# Designing a nanobody against ribonuclease VapC

Target, bacterial ribonuclease VapC: MTVVVDTSAVLAVLLGEPDASRYADALSRNIGDLHMSAVSLVETRIVLESRKGPDAAADLETLIARVSIRVEAVTADQADRAWGAWRRFGKGCHPARLNLGDCFSYALVRALRGNLLYKGDDFSQTDVPALLG

Starting nanobody (both chains numbered sequentially): QVQLVESGGGVVQPGRSLRLSCAASGFTISTKSMGWYRQAPGKQRELVARIGPNGIYINYADSVKGRFTISRDNSKNTMYLQMNSLKPEDTAVYYCAAKDFTLSGGFTEHWGQGTQVTVSS

Predicted starting complex, target first:
Amino acid sequence: MTVVVDTSAVLAVLLGEPDASRYADALSRNIGDLHMSAVSLVETRIVLESRKGPDAAADLETLIARVSIRVEAVTADQADRAWGAWRRFGKGCHPARLNLGDCFSYALVRALRGNLLYKGDDFSQTDVPALLG
Amino acid sequence: QVQLVESGGGVVQPGRSLRLSCAASGFTISTKSMGWYRQAPGKQRELVARIGPNGIYINYADSVKGRFTISRDNSKNTMYLQMNSLKPEDTAVYYCAAKDFTLSGGFTEHWGQGTQVTVSS
């Protein structure tokens, strides 16, 4: 089963949030089926560096390697899907208030016909198939 | 049994070079971040350089930038530190470390026993 990993789920693990184990379990159970948008990767790096300093980027790369997250290049089709997601669920358009990064996670889920691993309220108000449901 | 073994340390004159090696056994380094640390007498252990699993992410302490180069060869299960333009202040025990993500959501570290580098005339 294809799983797309949103930035929010990776941050829950690497920032040591109270529910980190829930997301770590989901990652470990889906090794070999994990995907992440290149946009989400950059977003995760920026947040980690801001909160924990530049050495945190090595921790991210170690997690990605250990659970075999496939980082997906952004395609023109994904850009179209992300724009569609913004029109439906975007900030200023809908209570879900998806940001640009969220829209690319959404686009990748639709392109791969998978489920999304995320934390928080943004995606719960969308039609995205959720891994943790 | 997991083990990291450093080699290549020694006594050298200022301005010379040394190359340290860190060979891993009992596990593969391919998915792990690797690092070199050093501890001089009377000082706390400090990061020298760190390298990510695929060799793209690399970070150096300011004191060694431009002089030291970290690298890894996953096929030989070995990490290296090329130390050029050595100074007396580089004198320390140099330690190799590997950092692994645990599937329970944390990290574990493995450390070598260290190799002495002495820079003196």
């Amino acid at each position: 089963m294809t799983v797309v990993v949103d930035t929010s789920a990776v941050l829950a693990v690497l920032l040591g949030e109270p529910d980190a184990s829930r997301y770590a379990d989901a990652l470990s159970r889906n090794i070999g089926d994990l995907h992440m948008s290149a946009v989400s990767l950059v977003e995760t790096r920026i947040v980690l560096e801001s909160r924990k300093g530049p050495d945190a980027a090595a921790d991210l790369e170690t997690l990605i390697a250990r659970v075999s997250i496939r980082v997906e290049a952004v395609t023109a089709d994904q850009a179209d899907r992300a724009w569609g997601a913004w029109r439906r669920f975007g900030k200023g358009c809908h209570p879900a208030r998806l940001n640009l990064g969220d829209c690319f996670s959404y686009a990748l889920v639709r392109a791969l016909r998978g489920n999304l691993l995320y934390k928080g309220d943004d995606f719960s108000q969308t039609d995205v198939p959720a891994l943790l449901g | 049994q997991v083990q990291l073994v450093e080699s290549g340390g020694g006594v050298v004159q200022p301005g010379r070079s040394l190359r340290l090696s860190c060979a891993a056994s009992g596990f593969t380094i391919s998915t792990k971040s690797m690092g070199w640390y050093r501890q001089a007498p009377g000082k706390q252990r400090e990061l020298v350089a760190r390298i990510g699993p695929n060799g793209i992410y690399i970070n150096y302490a300011d004191s060694v930038k431009g002089r030291f180069t970290i690298s890894r060869d996953n096929s030989k299960n070995t990490m290296y530190l090329q130390m050029n333009s050595l100074k007396p202040e580089d004198t320390a025990v140099y330690y190799c470390a590997a950092k692994d993500f645990t599937l329970s959501g944390g990290f574990t570290e493995h450390w070598g026993q260290g190799t002495q580098v002495t820079v003196s005339s």

All structures and binding effects described here were computed, and would need experiments to confirm them.

## 1. Thr31→Leu/Leu103→Tyr/Glu109→Arg

In the starting nanobody, the first template, Thr31 in CDR1 rested against target Ala65. In CDR3, Leu103 lay against target Ser28, Ile31 and Arg66, while the binder's Glu109 made no steady contact.

Together, the changes were expected to hurt binding badly. No reliable bound structure emerged, so contacts could not explain the loss or single out a change.

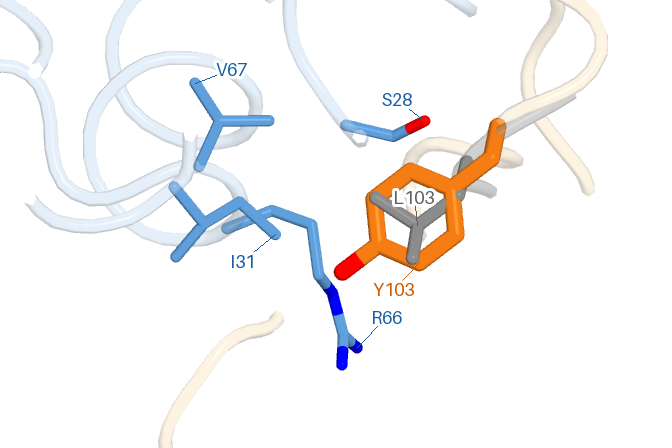
Leu103→Tyr, with the old side chain in gray, the new one in orange, and target Ser28, Ile31, Arg66 and Val67 in blue. The close-ups each come from a single predicted structure, whose polar contacts are dashed; the text counts only contacts that most of the models share.

## 2. Thr31→Lys/Asn54→Tyr/Ser104→Glu

Binder Thr31 touched target Ala65, Asn54 in CDR2 grazed target Glu61, and Ser104 in CDR3 brushed target Ser21 and Ala24.

This design was expected to leave binding about the same, and the template stayed. Binder Lys31 still met target Ala65, and binder Glu104 remained marginal. The new Tyr54 lay against target Glu61 and Ala65, with a backbone hydrogen bond to the former, and binder Phe101 gained one to target Arg66. Extra contacts alone did not improve the prediction.

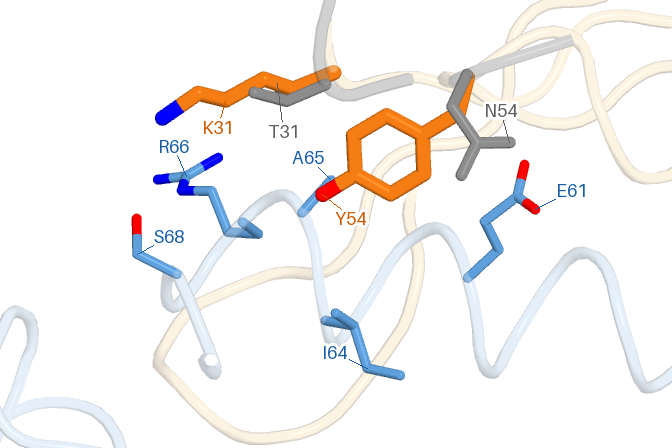
Thr31→Lys/Asn54→Tyr near target Glu61, Ala65 and Arg66.

## 3. Pro53→Asn

Pro53 in CDR2 sat against Glu61 and Ala65 on a target helix.

Asparagine here was expected to hurt, and was not kept. It retained the contact with target Glu61 but lost Ala65. Proline's nonpolar ring probably suited the alanine methyl group better than a polar amide did.

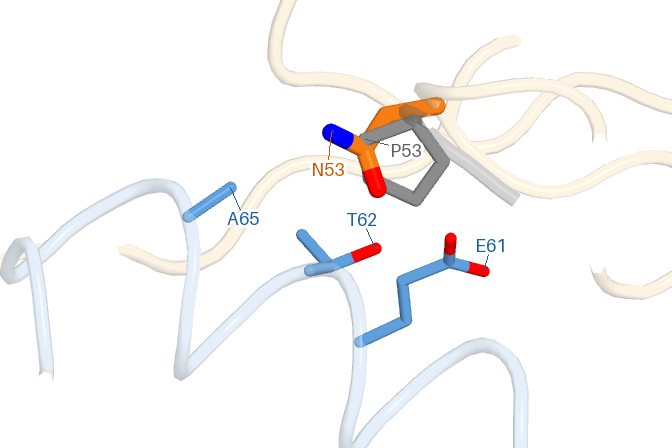
Pro53→Asn beside target Glu61, Thr62 and Ala65.

## 4. Gly52→Thr/Lys99→Arg

Gly52 in CDR2 had no stable contact, while Lys99 in CDR3 formed a salt bridge with target Asp59.

The pair was expected to help, and this design became the template. Binder Thr52 now nestled against target Ala58 and Glu61, and Arg99 preserved the binder's salt bridge. Elsewhere, binder Asn54 gained a hydrogen bond to target Glu61, while binder Phe101 lost contact with target Thr62. Threonine may have filled a gap and arginine may have paired better with the carboxylate, but their contributions could not be separated.

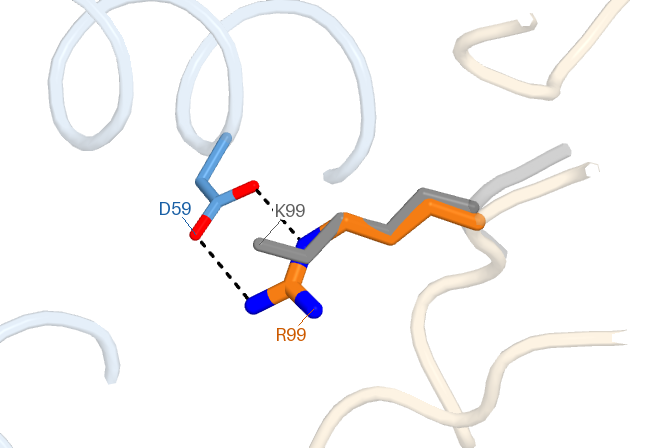
Lys99→Arg with target Asp59.

## 5. Tyr57→Phe/Arg99→Tyr

Tyr57 in CDR2 leaned on target Pro54 and Ala58, and binder Arg99 paired with target Asp59.

These changes were expected to hurt severely and were dropped. The binder could not be placed with confidence. Removing the charge needed for the salt bridge was a plausible cause, though the lost hydroxyl at position 57 could also have mattered.

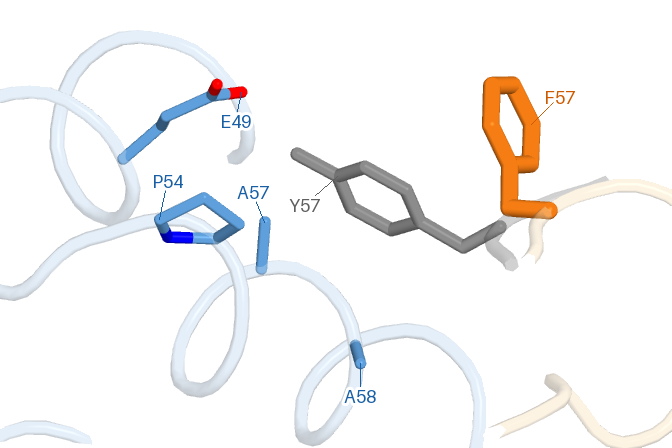
Tyr57→Phe laid onto the template's pose, with target Glu49, Pro54, Ala57 and Ala58.

## 6. Lys32→Ala/Ser33→Thr/Asp100→Ser

In CDR1, Lys32 skimmed target Thr62 and Ser33 hydrogen-bonded to it. Asp100 in CDR3 only just reached target Thr62 and Arg66.

The combination was expected to help, so all three changes entered the template. Binder Thr33 kept the hydrogen bond, Ala32 and Ser100 stayed at the fringe, and Phe101 regained its contact with target Thr62. Threonine's added methyl group may have steadied the bond, and removing two charged side chains may have let the loops settle.

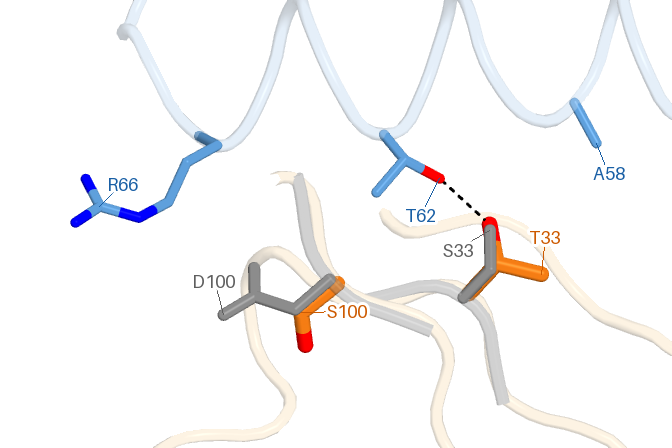
Ser33→Thr/Asp100→Ser near target Ala58, Thr62 and Arg66.

## 7. Asn54→Ser/Leu103→Arg

Binder Asn54 hydrogen-bonded to target Glu61, and binder Leu103 fitted against target Ser28, Ile31 and Arg66.

This pairing was expected to hurt greatly and was set aside. Ser54 kept the binder's hydrogen bond, but Arg103 merely brushed target Ala24, Asp25, Ser28 and Arg66, and binder Phe101 lost target Thr62. Trading a snug hydrophobic group for a positive charge near a target arginine seemed the likelier cause, although it was not tested alone.

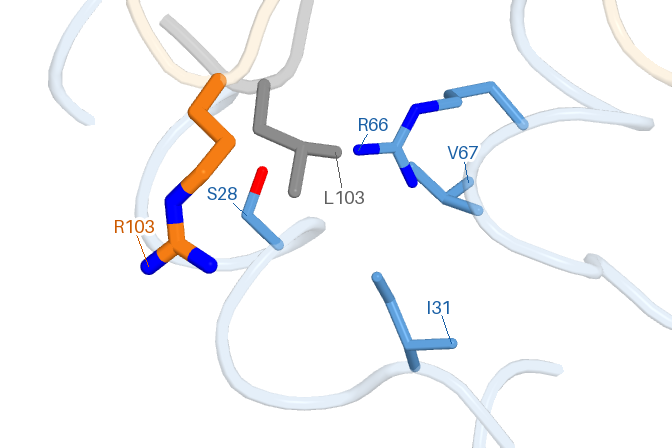
Leu103→Arg with target Ser28, Ile31, Arg66 and Val67.

## 8. Ile56→Asn

Ile56 in CDR2 made only glancing contact with target Arg45.

The switch to asparagine was expected to help and was carried into the template. Binder Asn56 formed a hydrogen bond to target Glu61, and its neighbor Tyr57 gained one to target Glu49. A small amide apparently suited this charged surface better than a hydrocarbon side chain.

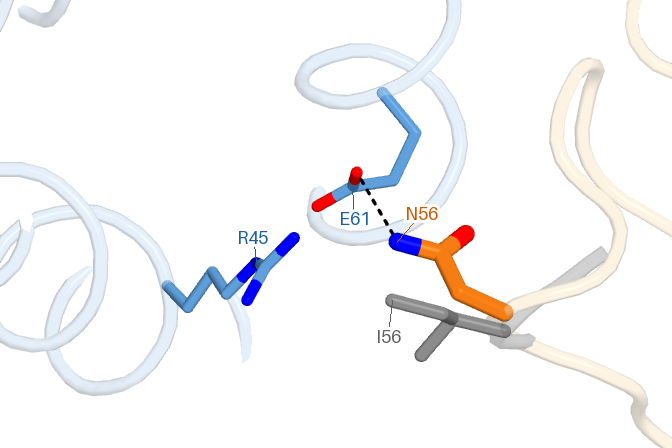
Ile56→Asn near target Arg45 and Glu61.

## 9. Thr33→Trp

Thr33 in CDR1 supplied a hydrogen bond to target Thr62.

Tryptophan was expected to hurt substantially, so threonine stayed. The new ring lay against target Ala58, without the hydrogen bond. Binder Arg50 lost contact with that alanine, and binder Tyr57 lost target Glu49 and Ala57. The bulky ring probably crowded its neighbors out of position.

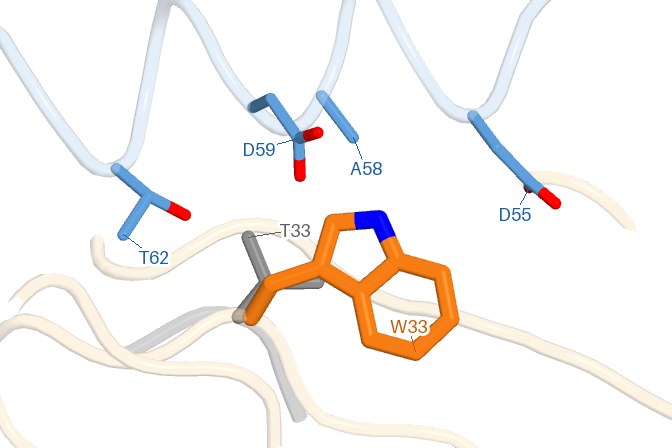
Thr33→Trp with target Asp55, Ala58, Asp59 and Thr62.

## 10. Asn56→Tyr

The template's Asn56 was hydrogen-bonded to target Glu61.

Expected to hurt badly, this change was discarded. Tyr56 found no steady partner on the target, binder Tyr57 lost its bond to target Glu49, and binder Arg50 left target Ala58. As with isoleucine, a larger and more hydrophobic side chain seemed unable to do the short amide's job.

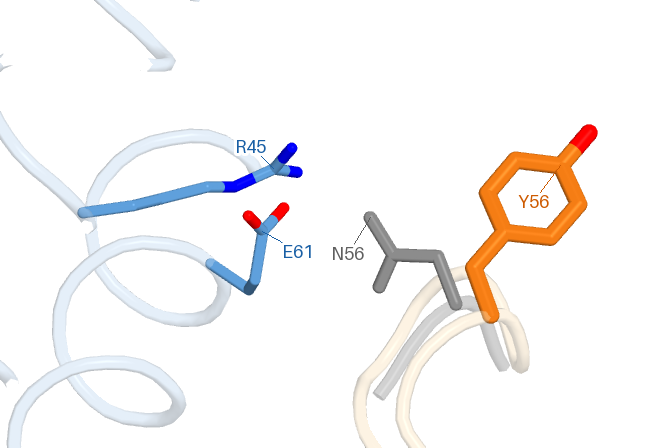
Asn56→Tyr beside target Arg45 and Glu61.

## 11. Pro53→Asn

In the current template, Pro53 contacted target Glu61, Thr62 and Ala65.

This time the change was expected to hurt severely, and proline remained. Asparagine only grazed those three residues. The binder also lost the contact from Arg50 to target Ala58, and the hydrogen bonds from Asn56 and Tyr57 to target Glu61 and Glu49. Such scattered losses suggested that proline's rigidity organized much of CDR2.

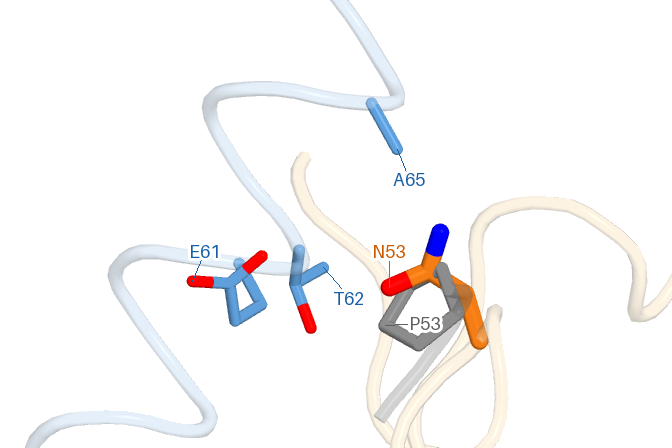
Pro53→Asn with target Glu61, Thr62 and Ala65.

## 12. Ala32→Gly

Ala32 in CDR1 scarcely reached target Thr62.

Removing its methyl group was expected to hurt greatly, and the template stood. Glycine made the same faint contact, but CDR2 was affected: Arg50 no longer lay against target Asp55 and Ala58, and the hydrogen bond to target Glu61 passed from binder Asn56 to Asn54. Glycine may have loosened the backbone, since the local contacts offered no explanation.

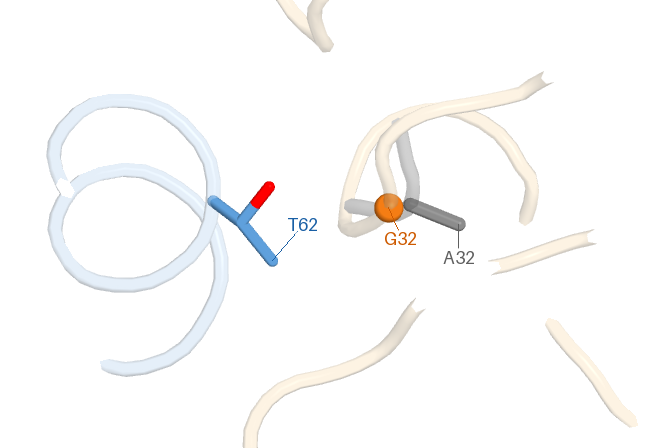
Ala32→Gly near target Thr62.

## 13. Thr33→Ser

This change returned binder Thr33, hydrogen-bonded to target Thr62, to its starting identity.

The reversal was expected to hurt and was not adopted. Serine kept the bond, but binder Arg50 lost its close fit against target Asp55 and Ala58, and binder Tyr57 its bond to target Glu49. This isolated a predicted benefit of threonine's methyl group, which perhaps supported nearby side chains without tryptophan's crowding.

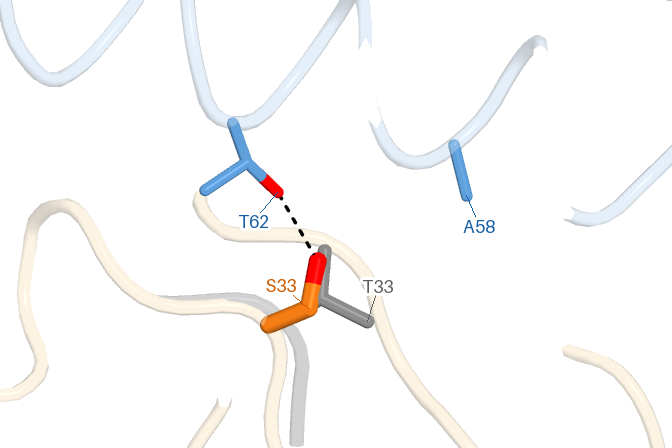
Thr33→Ser beside target Ala58 and Thr62.

## 14. Arg50→Lys/Phe107→Met

Arg50 in CDR2 formed a salt bridge with target Asp55, hydrogen-bonded to the backbone of target Pro54 and touched target Ala58. Phe107 in CDR3 covered target Leu14, Asp59 and Thr62.

Although chemically conservative, the two changes were expected to hurt heavily and were rejected. Lysine held only target Asp55, methionine missed target Leu14, and binder Tyr57 lost several partners, though binder Asn56 gained packing against target Glu61. Charge and hydrophobicity were preserved, so shape probably mattered at one or both positions.

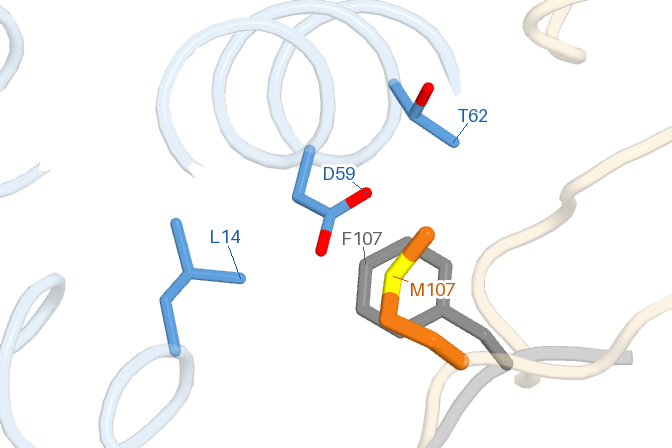
Phe107→Met with target Leu14, Asp59 and Thr62.

## 15. Arg99→Glu

Binder Arg99 lay against target Asp59 in a salt bridge.

Reversing the charge was expected to hurt badly, so arginine stayed. No dependable model of the complex resulted. The likely reason was that an attraction had become a repulsion between two carboxylates.

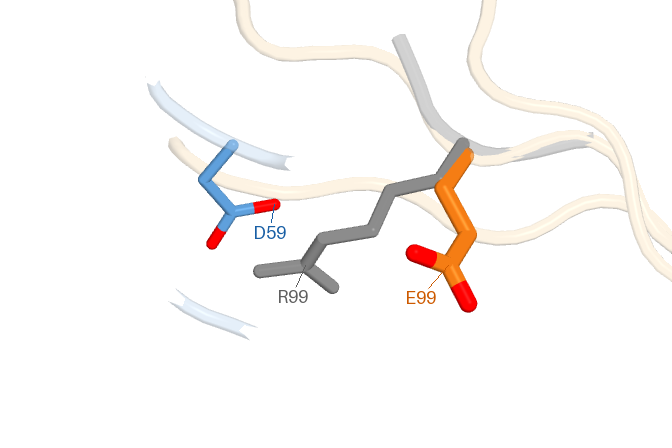
Arg99→Glu superimposed on the template's pose, beside target Asp59.

## 16. Phe107→Arg

The ring of binder Phe107 rested on target Leu14, Asp59 and Thr62.

Arginine in its place was expected to hurt severely and went no further. It only skimmed target Asp59. Binder Thr33 lost its hydrogen bond, and binder Arg50 and Tyr57 lost target Ala58. A new salt bridge from binder Arg99 to target Asp55 and a hydrogen bond from binder Ser100 to target Arg66 did not compensate. This patch appeared to need a broad nonpolar surface.

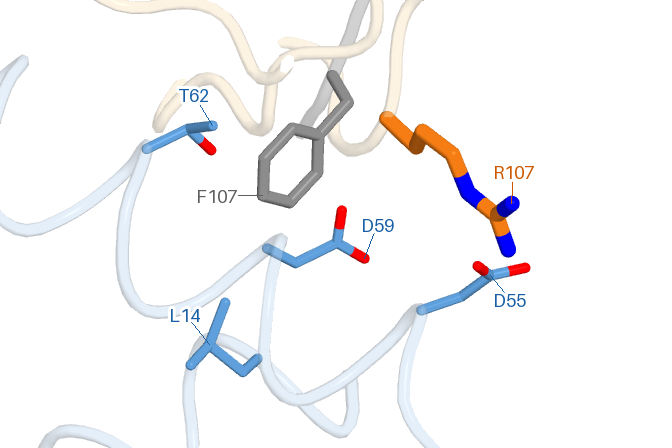
Phe107→Arg near target Leu14, Asp55, Asp59 and Thr62.

## 17. Thr52→His/Phe107→Leu

Binder Thr52 sat against target Ala58 and Glu61, while binder Phe107 met target Leu14, Asp59 and Thr62.

Both changes together were expected to hurt greatly, and neither was kept. The bound arrangement was too uncertain to read. Histidine may have been too bulky, or leucine too short to replace the ring.

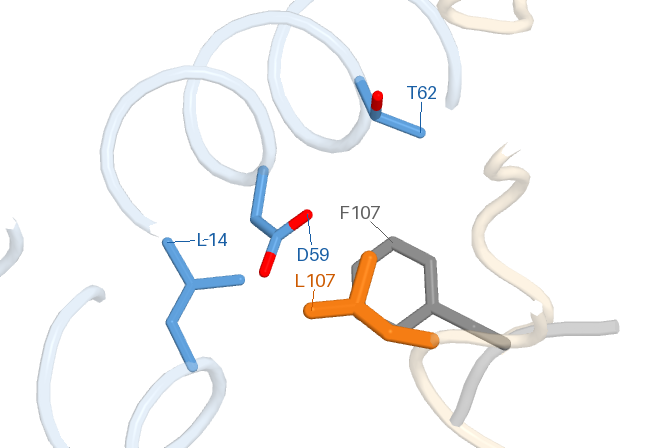
Phe107→Leu with target Leu14, Asp59 and Thr62.

## What the predictions favored

Design 8 was the best overall. Relative to the start it carried Lys32→Ala/Ser33→Thr/Gly52→Thr/Ile56→Asn/Lys99→Arg/Asp100→Ser, which together were expected to help binding greatly, and its interface was modelled with confidence.

Final sequence: QVQLVESGGGVVQPGRSLRLSCAASGFTISTATMGWYRQAPGKQRELVARITPNGNYINYADSVKGRFTISRDNSKNTMYLQMNSLKPEDTAVYYCAARSFTLSGGFTEHWGQGTQVTVSS

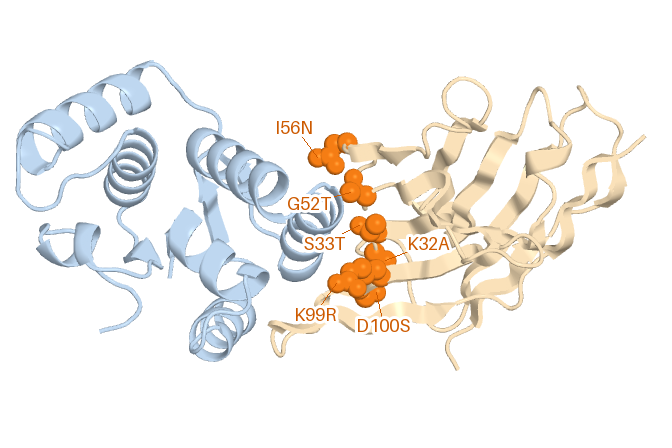
The final complex, with the target in pale blue, the binder in pale orange and the side chains that differ from the start as orange spheres.

The predictions favored a binder gripping the target helix from Pro54 to Val67. In CDR3, this meant hydrophobic side chains: an aromatic Phe107 reaching target Leu14, and Leu103 against target Ile31. Binder Phe101, never varied, lay against target Val13, Leu63 and Val67.

The target's acidic residues called for positive or polar partners. The preferred binder placed Arg99 opposite target Asp59 and Arg50 opposite target Asp55, with Asn56 and Tyr57 hydrogen-bonding to target Glu61 and Glu49, respectively. Close to the helix, compact binder residues fared best: Thr33 bonding to target Thr62, alongside Ala32, Thr52 and a rigid Pro53.

The predictions argued against a negative charge at binder position 99, arginine at 107, large aromatics at 33 or 56, glycine at 32 and asparagine at 53. Replacing the binder's Arg50 or Leu103 also looked unfavorable, though each was tested only alongside other changes.